The target was a FAS1-like dehydratase domain-containing protein from Candidatus Lokiarchaeota.

Target sequence: MEPEEVKKNADFLVKNLAGKEVQGSATVNVRYKTLVGFAKVYGITDPKYVGPEEEGIIACHAFANNFTIKALYKLLLGMKLIQDGIERPFMLNVGKLLHGGQKYDWEGCVDVKPGDKLKIFAKWGKVWVVEKNMVLFAELFVSVKNQNSELVCKPTVIVAVRPGGY

Starting minibinder: SVEQALEKLKKSKNKKISSYATEILELVDKFKSQGPDSVDDMTADQLVEVAYLVKDAMVKLIMAGDDDSEDFLILFYIYLTLIELMNQ

Backbone model:
């Protein structure tokens, strides 16, 4: 991709993404085996997180990484934009995207349990470019609700996209 | 550790994943020959290169609908560990 095209795309994204909702939603089905498997990879032994299914476990907080990142890839891979009257994908090359950081807000949130169907929405926050290397950074404010429309997590995610990926 | 998790993936019955694990371990070994004793000691630039390969493998599993597999859980652990190391 030519440097002029990279600059044009960066300027468009910086100007037009912030504050906009990512169209659609992603769904993540929470399965007992996935919760326990995830917790065990993190070395968690507390039965609250790794006990028998019939005794009612909950997700450890680190599990938010699992459902958030899976949902964001699903949303961003399908996302479209209108630039100069032409529809284009947001992700020109997913190989150029890297996940830069996450924060989780659990205030007012209910626990995640086996059998939950999580519905995930995202909204763009600040979008900026580091001109030295033309890496695009973007905040995403994420809302995660269960099948009863109860809030389970409010992630904030930063993604970084190298030139050629936007 | 990241290296131990990669060795486990190298033994996966999923040939795409074992191939990714082999490629990632070759890159890790290359960087360790340049100074770092482990993944924990790598520079941010080195960690980013490893993370891109791990991310590519994860995306392949997501697109295949295999994002609840043991391979995905291990890749995901590796990926988050790399991201955390880059942000230190």
């Amino acid at each position: 991709m030519e440097p002029e095209e990279v600059k044009k795309n960066a300027d468009f994204l910086v100007k037009n993404l912030a504050g906009k909702e990512v169209q659609g939603s992603a769904t993540v089905n929470v399965r007992y085996k996935t919760l326990v498997g995830f917790a065990k990879v993190y070395g968690i032994t507390d039965p609250k997180y790794v006990g028998p299914e019939e005794e009612g476990i909950i997700a450890c907080h680190a599990f938010a990484n699992n459902f958030t990142i899976k949902a964001l890839y699903k949303l961003l891979l399908g996302m479209k934009l209108i630039q100069d009257g032409i529809e284009r994908p947001f992700m020109l090359n997913v190989g150029k995207l890297l996940h830069g950081g996450q924060k989780y807000d659990w205030e007012g949130c209910v626990d995640v349990k086996p059998g939950d169907k999580l519905k995930i929405f995202a909204k763009w926050g600040k979008v900026w470019v580091v001109e030295k290397n033309m890496v695009l950074f973007a905040e995403l404010f994420v809302s995660v609700k269960n099948q009863n429309s109860e809030l389970v997590c409010k992630p904030t995610v930063i993604v970084a996209v190298r030139p050629g990926g936007y | 550790s990241v290296e131990q998790a990669l060795e486990k993936l190298k033994k996966s019955k999923n040939k795409k994943i074992s191939s990714y694990a082999t490629e990632i371990l070759e890159l890790v070994d290359k960087f360790k020959s340049q100074g770092p004793d482990s993944v924990d000691d790598m520079t941010a630039d080195q960690l980013v290169e490893v993370a891109y390969l791990v991310k590519d493998a994860m995306v392949k599993l997501i697109m295949a609908g295999d994002d609840d597999s043991e391979d995905f859980l291990i890749l995901f652990y590796i990926y988050l560990t790399l991201i955390e190391l880059m942000n230190q």

All structures and outcomes described here were predicted by computation, not measured.

The first trial, Met86Lys, changed a residue on binder helix 4 that had no lasting target contact. The variant outperformed the start in silico and became the running best. Lys86 only grazed target Gly100, but binder Lys55 gained a hydrogen bond to the backbone of target Leu97, and binder Ile83 met target Leu98. The benefit may have been indirect.

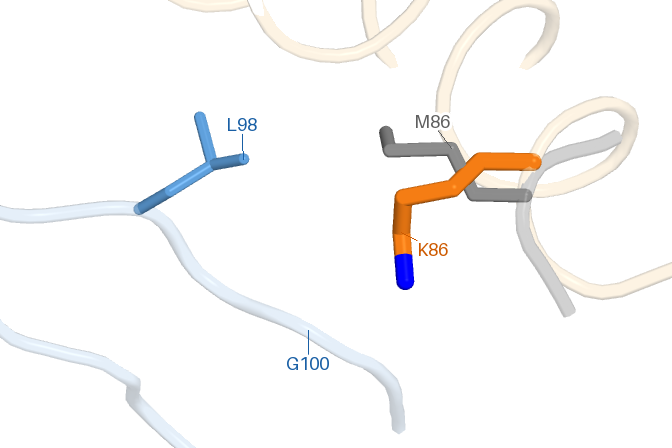
Met86Lys near target Leu98 and Gly100, with the old side chain gray, the new one orange and target residues blue. Each close-up shows one of several predicted models, with close polar atoms joined by dashes; the description keeps to bonds found in a majority of the models.

Leu80Met, also on helix 4, replaced a leucine resting against target Asn65. The calculation strongly favored it, and it was carried forward. Methionine kept Asn65 and reached target His99, while binder Tyr77 gained target Tyr42. A longer nonpolar side chain probably filled this space better.

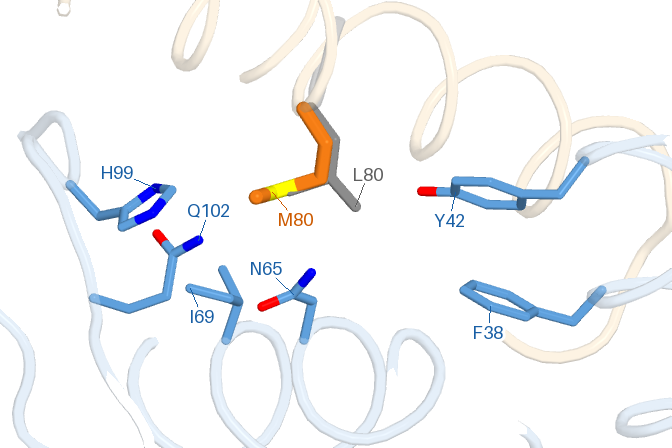
Leu80Met with target Asn65, Ile69, His99 and Gln102.

Leu73Met altered a helix 4 residue that lay against target Gly37 and Phe38. It was far inferior to the running best by the score. Methionine touched target Thr34 and Gly37 but left Phe38, and binder Ile83 lost target Leu98. Leucine's branched shape may have fitted this helix surface better.

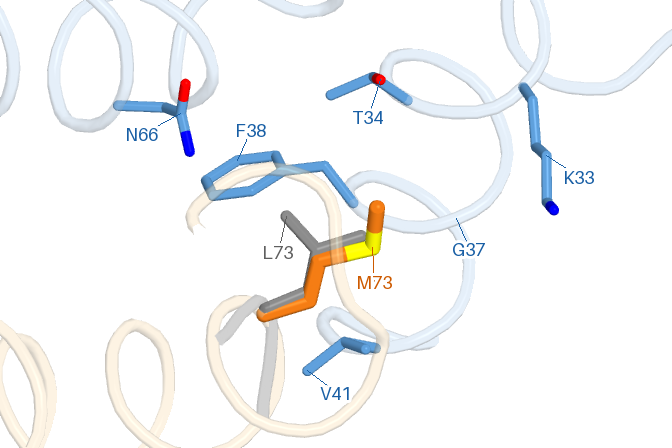
Leu73Met with target Thr34, Gly37 and Phe38.

On helix 3, Lys55Leu replaced a lysine that touched target Tyr73 and hydrogen-bonded to the target backbone at Val94, Gly95 and Leu97. The variant underperformed badly in silico. No reliable bound arrangement emerged, so its contacts were unknown. Lysine's amino group can donate hydrogen bonds to backbone carbonyls, and leucine's lack of such a group was a plausible cause.

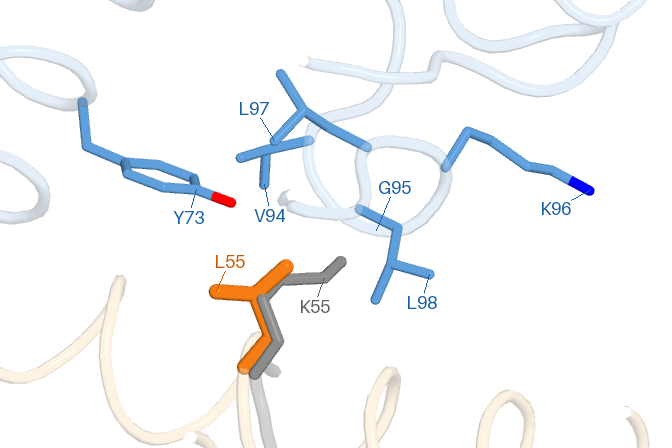
Lys55Leu with target Tyr73, Val94, Gly95 and Leu97.

Lys86Glu reversed the charge of the binder residue that skimmed target Gly100. The calculation disfavored it, so lysine stayed. Glutamate found no stable partner, and binder Tyr52 lost target Gly95. A hydrogen-bond donor may have suited the nearby target backbone better, though the contacts offered little evidence.

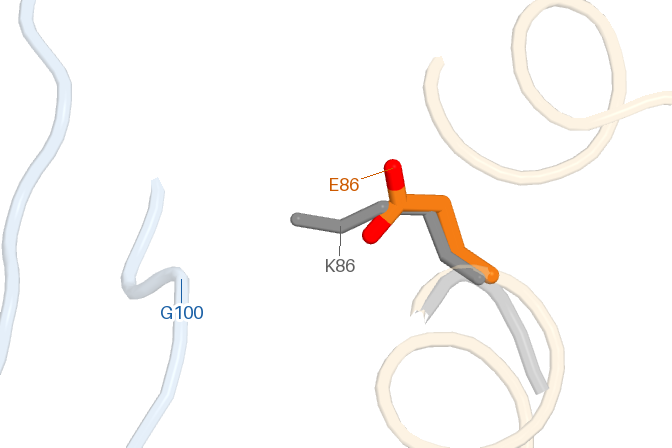
Lys86Glu with target Gly100.

Next came Asp56Leu on helix 3, where aspartate made only glancing contact with target Gly95. By the score, the result was greatly inferior. Leucine settled against Gly95 and binder Val48 met target Leu98, but binder Lys55 lost its hydrogen bond to Gly95. Binder Ile62 and Ile83 also lost target Lys70 and His99, respectively. The added bulk perhaps disturbed more valuable neighboring interactions.

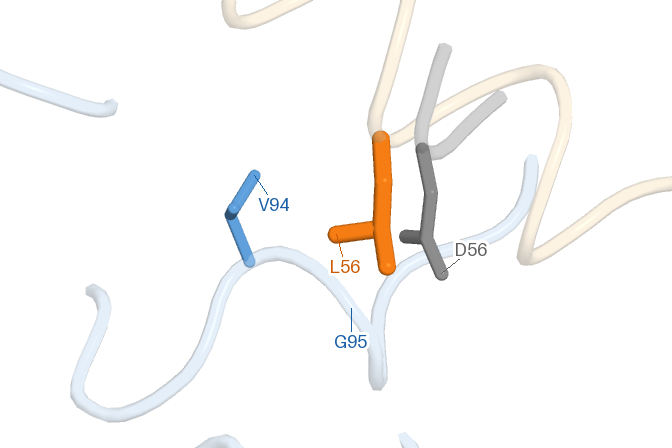
Asp56Leu with target Val94 and Gly95.

Leu73Ala shortened the binder side chain covering target Gly37 and Phe38. It was heavily disfavored by the calculation. Alanine retained only Phe38, and losses elsewhere included the salt bridge from binder Asp67 to target Lys74. A methyl group was probably too small to span the patch.

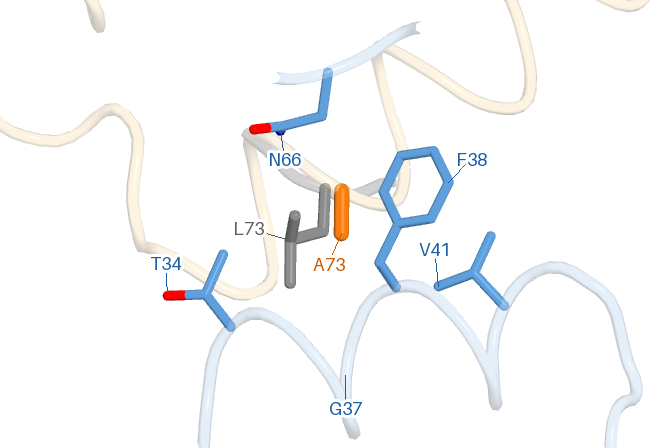
Leu73Ala with target Gly37 and Phe38.

Ile83Arg put a charge on helix 4 where isoleucine had leaned on target Leu98 and His99. This design fell far short of the running best in silico. Arginine hydrogen-bonded to target Gln102 but gave up both original contacts, and binder Tyr79 lost a hydrogen bond to His99, among other losses. The new polar link apparently could not repay the lost packing.

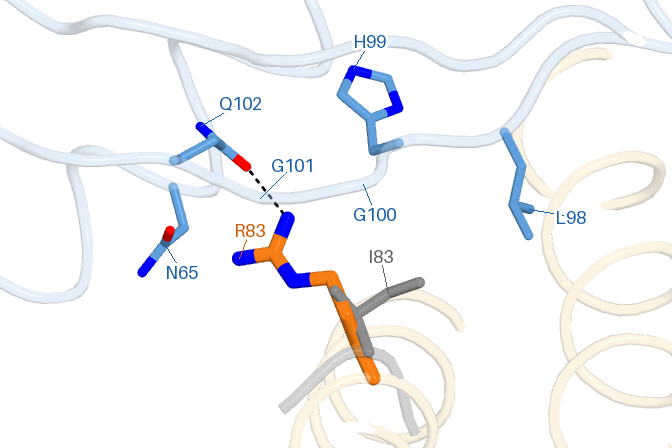
Ile83Arg with target Leu98, His99 and Gln102.

Phe76Val removed a helix 4 aromatic ring that contacted target Phe38, Asn65, Asn66 and Ile69. The variant was far superior by the score and became the running best. Valine kept all but Asn66. Binder Met58 and Tyr79 now reached Ile69, and binder Val48 reached target Leu98, although some contacts disappeared, including that of binder Met80 with target His99. The smaller residue may have let both helices seat more comfortably.

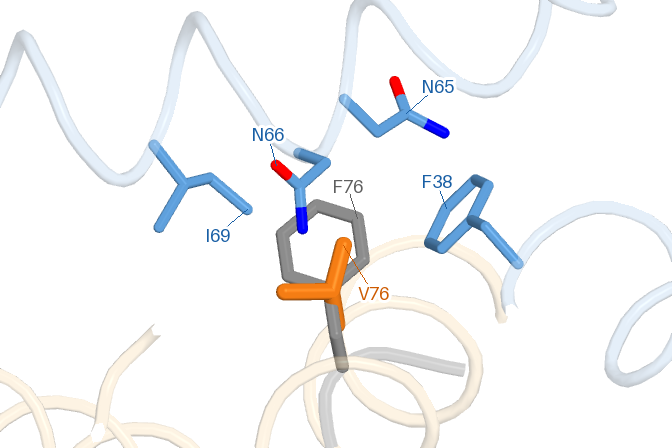
Phe76Val with target Phe38, Asn65, Asn66 and Ile69.

Met58Phe enlarged the helix 3 residue that now touched target Ile69. It underperformed the new running best in silico. Phenylalanine kept Ile69 and added target Tyr73, so the contacts did not explain the decline. A rigid ring was possibly harder to accommodate than flexible methionine.

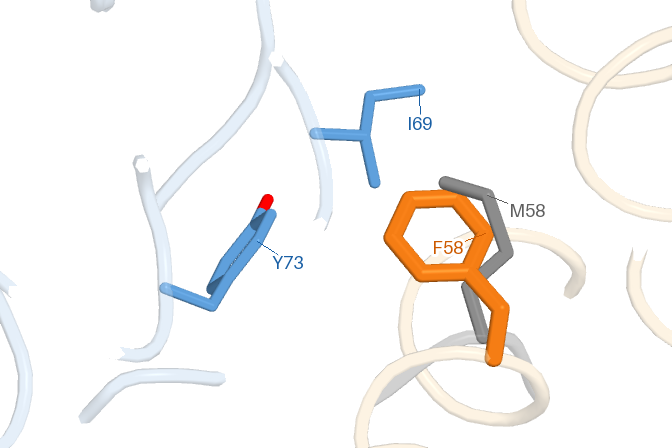
Met58Phe with target Ile69 and Tyr73.

Ala51Ser added a hydroxyl to a helix 3 residue sitting against target Leu98. The calculation had no clear preference, and alanine was retained. Serine preserved the contact, while binder Glu49 lost its salt bridge to target Arg162. Either small side chain seemed to fit.

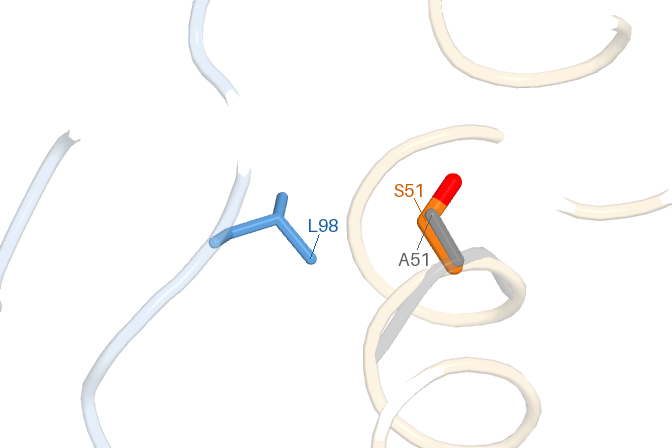
Ala51Ser with target Leu98.

Leu73Ile moved the branch point of the binder side chain facing target Gly37 and Phe38. The two designs were about level by the score, and leucine stayed. Isoleucine held both contacts and added target Thr34 and Val41. Covering Gly37 and Phe38 together, which neither methionine nor alanine managed, seemed to matter more than extra neighbors.

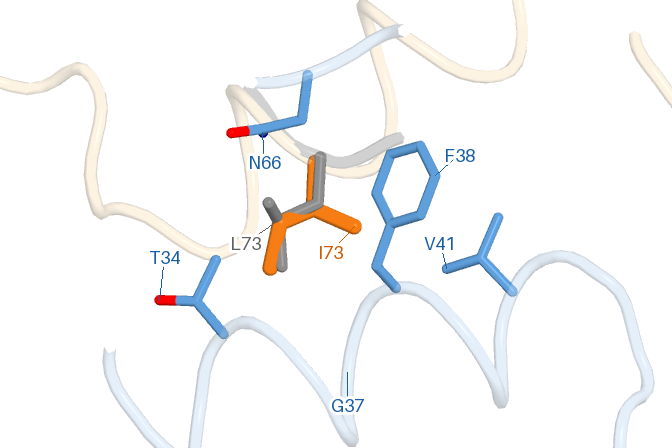
Leu73Ile with target Thr34, Gly37, Phe38 and Val41.

Tyr52Phe took the hydroxyl from a helix 3 tyrosine that contacted target Lys96, Leu98 and Arg162 and hydrogen-bonded to that arginine. Performance in silico was essentially unchanged, and the change was not kept. Phenylalanine touched the same residues without the hydrogen bond, suggesting that the ring did most of the work.

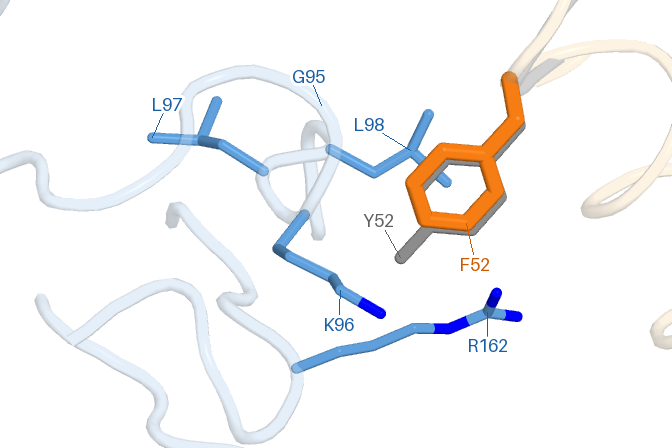
Tyr52Phe with target Lys96, Leu98 and Arg162.

In Tyr77Gln, an amide replaced the helix 4 ring that met target Val41 and Tyr42. This change was disfavored by the calculation. Glutamine reached both residues, but despite some gains elsewhere, binder Val76 lost target Ile69 and binder Asp67 lost its salt bridge to target Lys74. An aromatic face probably suited this largely nonpolar patch better.

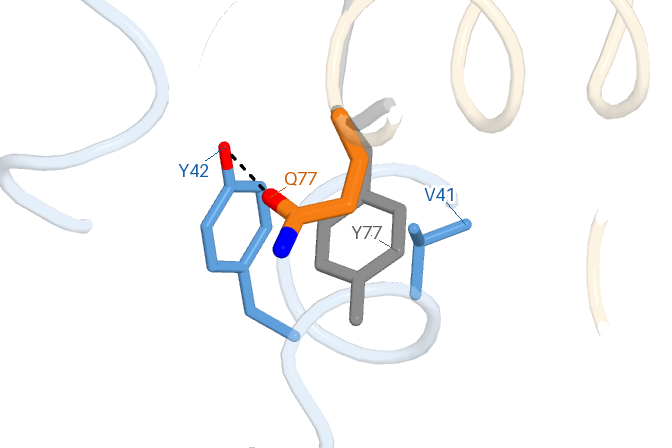
Tyr77Gln with target Val41 and Tyr42.

Met80Phe revisited a binder position that by then touched target Asn65, Ile69 and Gln102. The score was roughly the same, so methionine remained. Phenylalanine kept those partners and added target His99, while Ile69 gained binder Phe72 and lost binder Val76. Both methionine and phenylalanine apparently supplied reach that leucine had lacked.

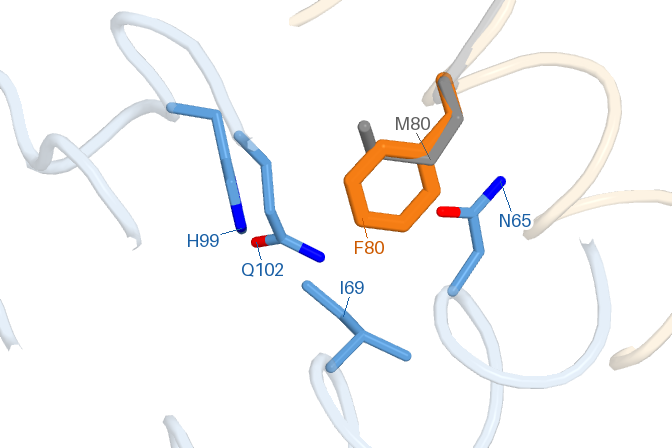
Met80Phe with target Asn65, Ile69, His99 and Gln102.

Ile62Ser placed a small polar residue on helix 3 where isoleucine had rested on target Tyr73. The variant was inferior by the score. Serine hardly reached that ring, and binder Lys55 lost contact with it too. Binder Met58 parted from target Ile69, and the salt bridge from binder Asp67 to target Lys74 broke. Isoleucine's nonpolar bulk likely supported this whole cluster.

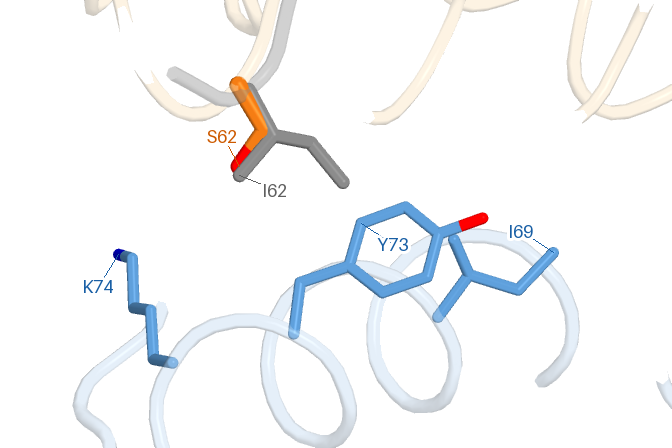
Ile62Ser with target Ile69, Tyr73 and Lys74.

Lys55Val shortened the binder residue that lay along target Tyr73 and bonded to the target backbone at Val94, Gly95 and Leu97. It underperformed in silico by a wide margin. Valine kept Tyr73 but none of those hydrogen bonds, and binder Lys86 lost a bond to the backbone of target Gly100. As with leucine, a nonpolar side chain seemed no substitute for the amino group.

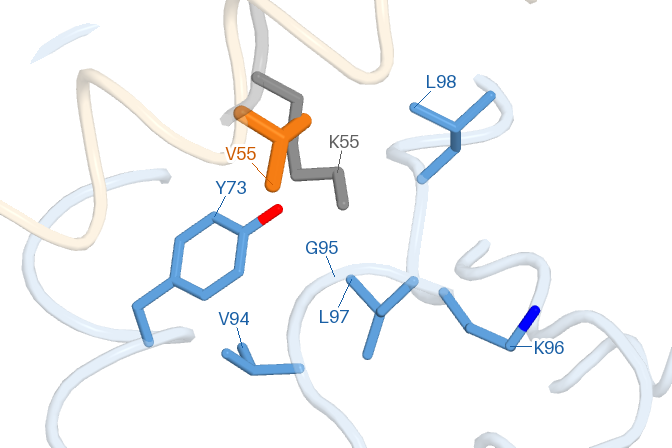
Lys55Val with target Tyr73, Val94, Gly95 and Leu97.

The best design overall combined Met86Lys, Leu80Met and Phe76Val. It was far superior to the start by the score, and its interface was predicted with confidence.

Final sequence: SVEQALEKLKKSKNKKISSYATEILELVDKFKSQGPDSVDDMTADQLVEVAYLVKDAMVKLIMAGDDDSEDFLILVYIYMTLIELKNQ

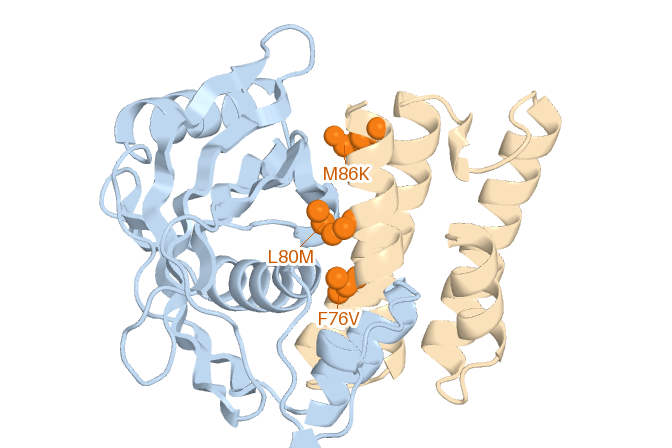
The final complex, with the target pale blue, the binder pale orange and side chains that differ from the start as orange spheres.

On binder helix 3, the predictions favored Lys55 as a donor to the target backbone at Val94, Gly95 and Leu97, flexible Met58 against target Ile69, and nonpolar Ile62 against target Tyr73. Beside target Leu98, they accepted alanine or serine at binder position 51 and tyrosine or phenylalanine at 52.

On helix 4, they favored leucine or isoleucine at 73 across target Gly37 and Phe38, compact valine at 76, and an aromatic ring at 77 against target Val41 and Tyr42. Farther along, they preferred methionine or phenylalanine at 80 near target Asn65, isoleucine at 83 over target Leu98 and His99, and lysine at 86 near target Gly100.

The binder changes to avoid, by these predictions, were nonpolar replacements at 55 or 56, phenylalanine at 58 or 76, small residues at 62 or 73, methionine at 73, glutamine at 77, arginine at 83 and glutamate at 86. Added contacts alone were a poor guide: the calculation appeared to favor side chains sized to their spaces, with the backbone hydrogen bonds of binder Lys55 left intact.